The starting design is a 125-residue nanobody (VHH) that sits against the strands and adjoining loops of a SWIM-type domain-containing protein from a Thermoprotei archaeon. Every verdict on binding comes from a predicted interface, so structures and outcomes alike are computed, not measured.

Target sequence: MEREACTTLSQISEDALRLALAKLRARFRGKSKAWLKRCAKRLKDVQRVDVDSWAVKGRPELGDRYPSYLVRVIDGRYRCSCHSPYRPYAAKRRRSVCSHVGSVVLYRLVKRLGGLGDA

Starting nanobody: QVQLQESGGGLVQAGGSLRLSCAASGHTFHLLVMGWFRQAPGKEREFVGAISPGGRPLSYADSVKDRFTISRDNAKNTVYLEMNNLKPEDTAVYYCAATFRPKRGVSSESSYRYWGQGTQVTVSS

Numbering is sequential along each chain and follows no antibody scheme. In the binder's CDR1, H27 rests against target K57 and hydrogen-bonds to S68, H30 contacts target P67 and S68, and L31 lies across target S68, Y69 and L70. In CDR3, F100 meets target V49 and L70, K103 forms salt bridges with target D50 and D52, and R113 engages target D50 and the backbone of V49. Binder R101 sits near the like charge of target R72.

## Candidate 1: H27G

According to the prediction, the H27G variant binds the target worse than the incumbent, here the starting design. Glycine removes the side chain that touches target K57 and hydrogen-bonds to S68, and the variant cannot be placed reliably. Lost contacts or a more flexible CDR1 could be responsible. H27 stays.

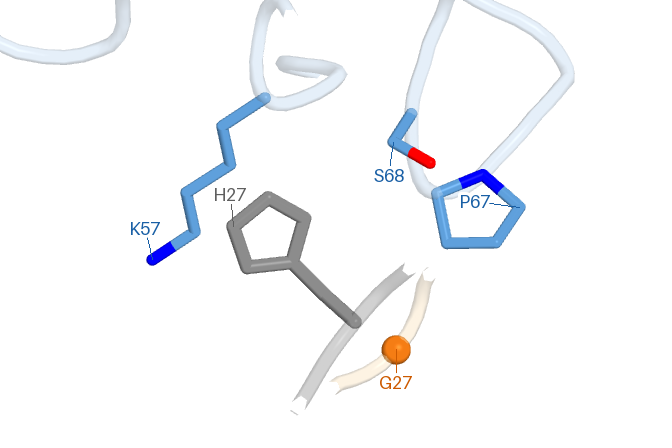
H27G beside target K57, P67 and S68, with the old side chain in gray, the new residue in orange and target residues in blue. Only one of the repeated predictions is pictured each time, with dashes for its possible hydrogen bonds; the text follows the consensus of the predictions, so the two can differ.

## Candidate 2: T28W

With T28W, the complex is predicted to form more readily. Threonine only grazes target A55 and S68, whereas tryptophan spreads over target Q47, A55, V56, K57 and S68 and hydrogen-bonds to Q47. The pose shifts and binder H27 loses its backbone hydrogen bond to target S68, but the broad indole contact apparently outweighs that cost. T28W is carried forward.

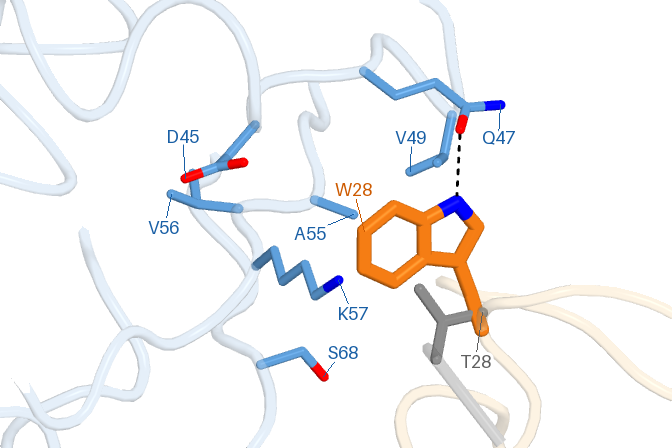
T28W with target D45, Q47, V49, A55, V56, K57 and S68.

## Candidate 3: H30D

Relative to the incumbent, H30D makes the predicted interaction far stronger. Histidine leans on target P67 and S68 and hydrogen-bonds to S68, while aspartate keeps only a hydrogen bond to that serine. A compact, charged acceptor may suit the site better, though the contacts alone do not explain so large a gain. H30D joins T28W in the incumbent.

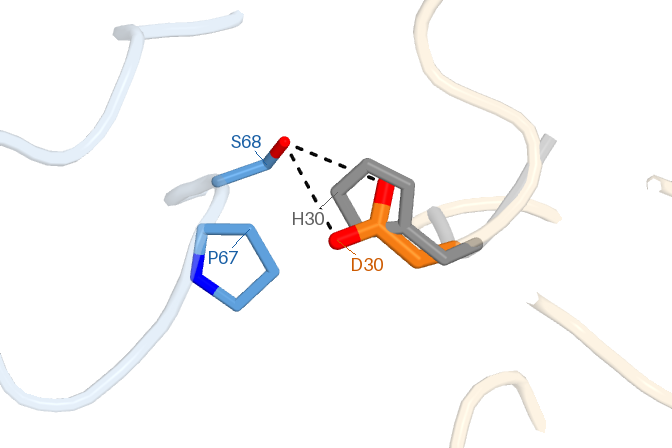
H30D beside target P67 and S68.

## Candidate 4: R113Y

The R113Y variant is predicted to bind worse than the incumbent. This CDR3 arginine forms a salt bridge with target D50, which tyrosine hardly contacts. A neutral ring probably cannot make up for the missing charge pair, and R113 is retained.

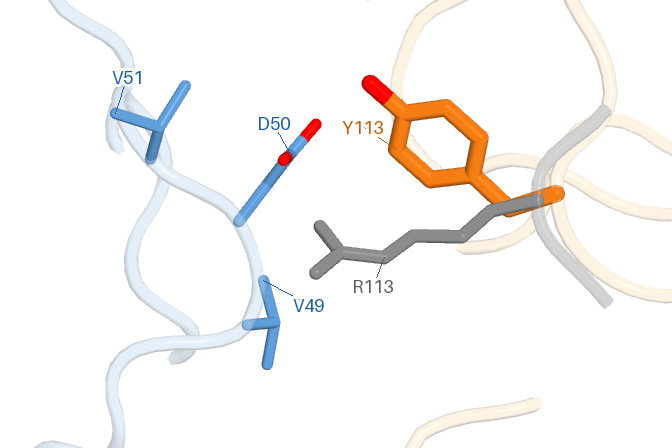
R113Y with target V49, D50 and V51.

## Candidate 5: R101H

After R101H, the modelled complex forms about as readily as before. Histidine replaces the like-charge pairing between CDR3 and target R72 with a hydrogen bond and packing. Binder W28 also gains contact with target V49, and binder F100 with target L70. The contacts look more favorable and leave the unchanged outcome unexplained. The incumbent keeps R101.

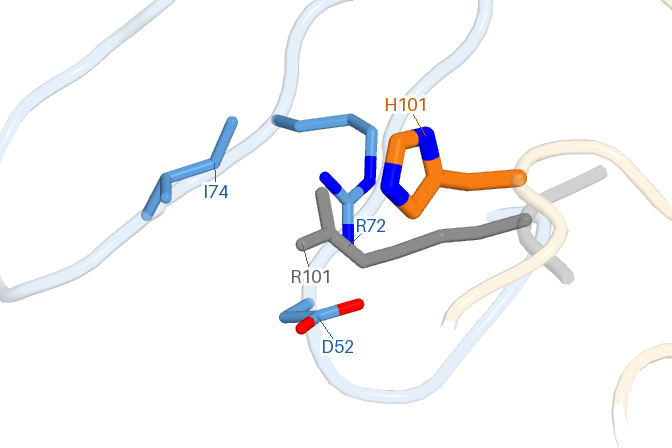
R101H with target D52, R72 and I74.

## Candidate 6: L31W

Compared with the incumbent, L31W makes the computed interaction far weaker. The CDR1 leucine nestles against target A55, S68, Y69 and L70, and with tryptophan there the nanobody has no dependable placement. The indole is plausibly too large for this space. L31 stays.

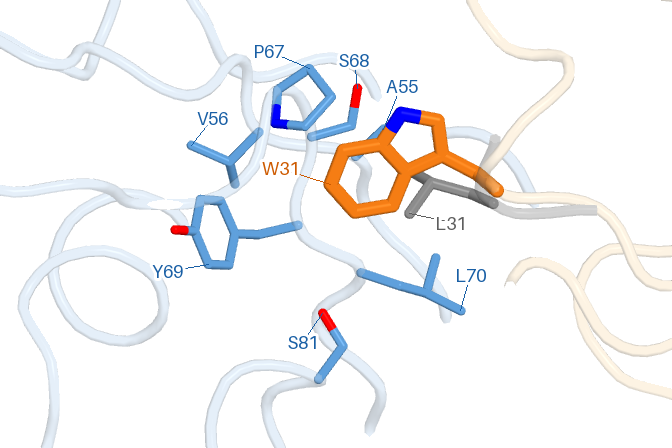
L31W laid onto the earlier design's pose, with target A55, S68, Y69 and L70 among the residues drawn.

## Candidate 7: L31P

The prediction has the L31P variant binding far worse than the incumbent. Leucine's fit against target A55, S68, Y69 and L70 gives way to an uncertain pose. Proline has less reach and constrains the backbone, so it may both underfill the site and distort CDR1. The substitution is dropped.

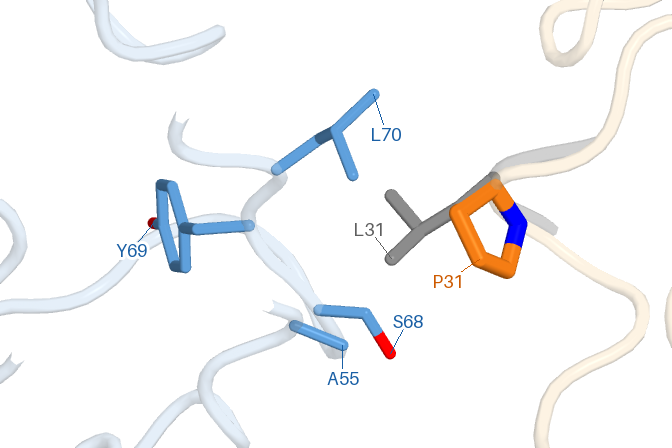
L31P overlaid on the earlier design's pose, beside target A55, S68, Y69 and L70.

## Candidate 8: L31K

With L31K, the complex is expected to form far less readily, and no clear binding geometry emerges. Lysine brings a charge to the largely nonpolar patch that leucine covers around target A55 and L70. Shielding that charge from water without a partner is likely costly. The incumbent is unchanged.

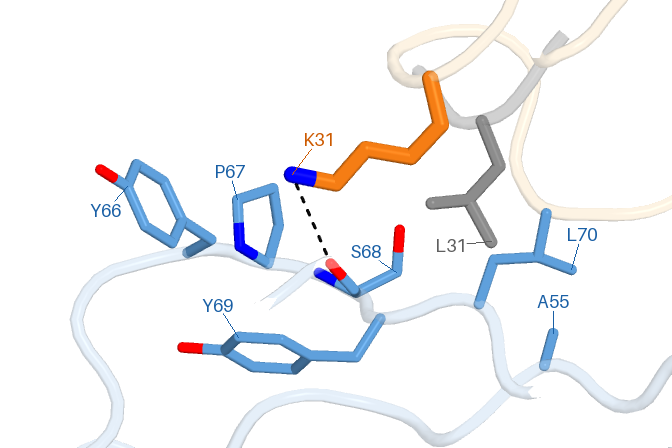
L31K with target A55, Y66, P67, S68, Y69 and L70.

## Candidate 9: D30E

Relative to the incumbent, D30E weakens the predicted interaction. Both side chains hydrogen-bond to target S68 and carry a negative charge, so neither feature alone accounts for aspartate's advantage. Glutamate's extra methylene may give poorer geometry or more flexibility to restrain. D30 is kept.

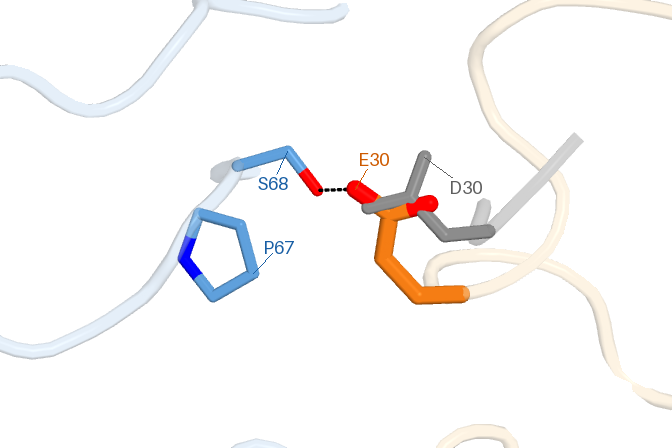
D30E beside target P67 and S68.

## Candidate 10: K103D

According to the prediction, the K103D variant binds better than the incumbent. Reversing this CDR3 charge trades a salt bridge with target D52 for one with target R72, and binder R101 gains packing against target D50. Because binder R101 lies close to target R72, the new carboxylate may also ease repulsion between the arginines. K103D is carried forward with T28W+H30D.

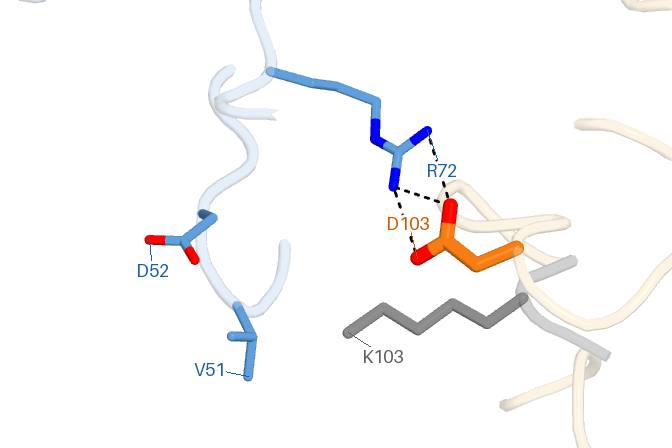
K103D with target V51, D52 and R72.

## Candidate 11: F100T

After F100T, the complex is predicted to form far less readily. The CDR3 phenylalanine presses against target V49, while the threonine variant cannot be positioned with confidence. A small polar side chain probably fails to replace the ring as a hydrophobic anchor. F100 stays.

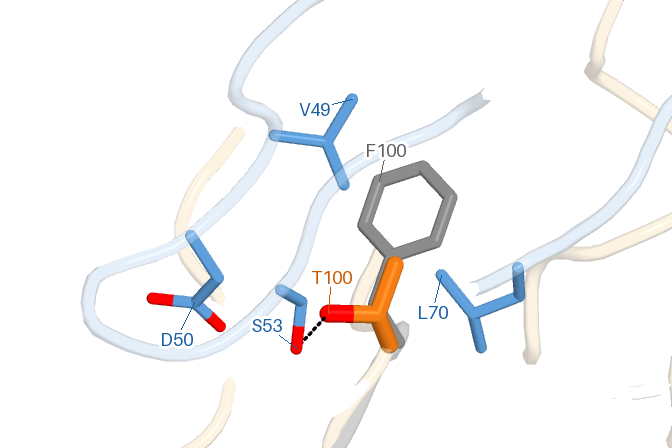
F100T with target V49, D50, S53 and L70.

## Candidate 12: L31F

Against the incumbent, L31F makes the modelled interaction far weaker and leaves the pose unresolved. Phenylalanine is nonpolar like leucine, which suggests that hydrophobicity is not enough for the patch at target A55, S68, Y69 and L70. A flat, rigid ring may not fit where a branched chain does. Leucine is retained.

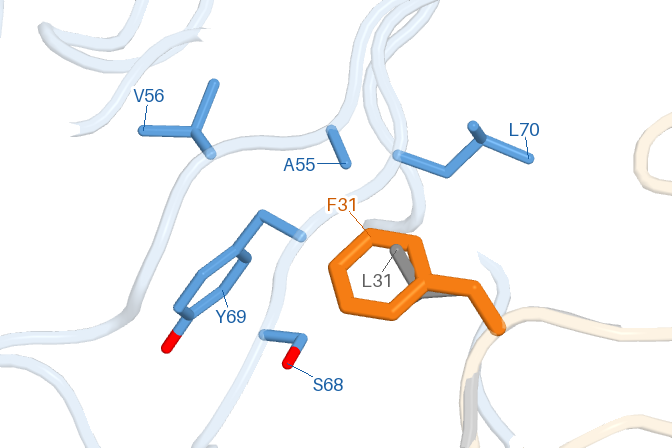
L31F placed on the earlier design's pose, with target A55, V56, S68, Y69 and L70.

## Candidate 13: D30N

The D30N variant is computed to bind worse than the incumbent. Asparagine preserves the hydrogen bond to target S68 and roughly the size of aspartate, but lacks its charge. Taken with histidine and glutamate, this suggests that short reach and negative charge matter together, although no salt bridge is seen. D30 remains.

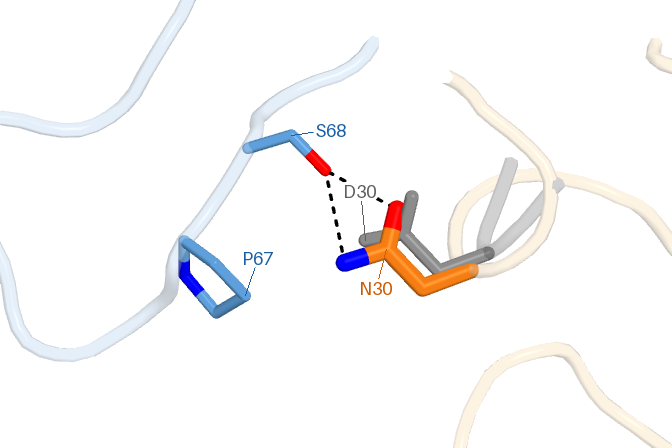
D30N beside target P67 and S68.

## Candidate 14: L31N

With L31N, the modelled complex forms far less readily and its arrangement is uncertain. Asparagine is close to leucine in size but offers a polar amide to target A55, S68, Y69 and L70. Alongside the other substitutions here, this points to a need for both leucine's shape and its nonpolar surface. L31 is kept.

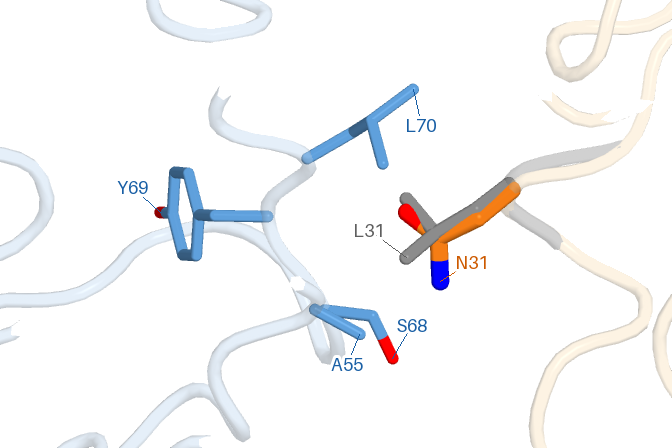
L31N superimposed on the earlier design's pose, with target A55, S68, Y69 and L70.

## Candidate 15: R56F

Relative to the incumbent, R56F makes the predicted interaction neither appreciably stronger nor weaker. The CDR2 arginine has no consistent target contact, whereas phenylalanine reaches target Y86. This aromatic contact lies outside the main patch and seems to add little. The substitution is not adopted.

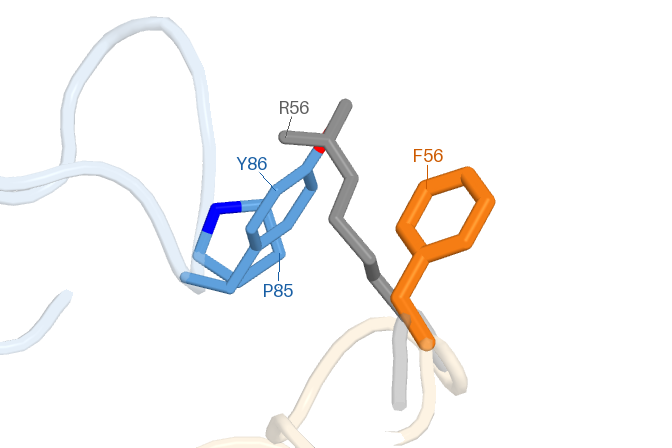
R56F beside target P85 and Y86.

## The resulting design

The best design is T28W+H30D+K103D. It is predicted to bind far better than the start, with moderate confidence in the modelled interface.

Final nanobody: QVQLQESGGGLVQAGGSLRLSCAASGHWFDLLVMGWFRQAPGKEREFVGAISPGGRPLSYADSVKDRFTISRDNAKNTVYLEMNNLKPEDTAVYYCAATFRPDRGVSSESSYRYWGQGTQVTVSS

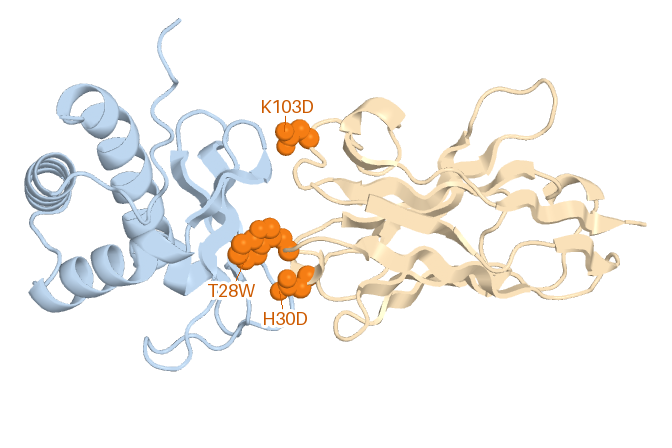
The final complex, with the target in pale blue, the binder in pale orange and the T28W+H30D+K103D side chains as orange spheres.

## What this target wants

The predictions favor a CDR1 gathered around target S68. That means a broad aromatic at binder position 28 to cover target Q47 and A55 through K57, a short acidic side chain at binder position 30, and leucine at binder position 31. The leucine appears especially hard to replace, since aromatic, charged, polar and proline alternatives all bring large predicted losses.

In CDR3, they favor the hydrophobic ring of F100 against target V49, the positive charge of R113 opposite target D50, and the negative charge of D103 opposite target R72.

On the binder, the predictions argue against stripping H27 to glycine, lengthening or neutralizing D30, making F100 small and polar, or giving up the R113 salt bridge. Extra contacts from R101H and R56F leave predicted binding about the same, so a new contact alone is weak grounds for keeping a substitution.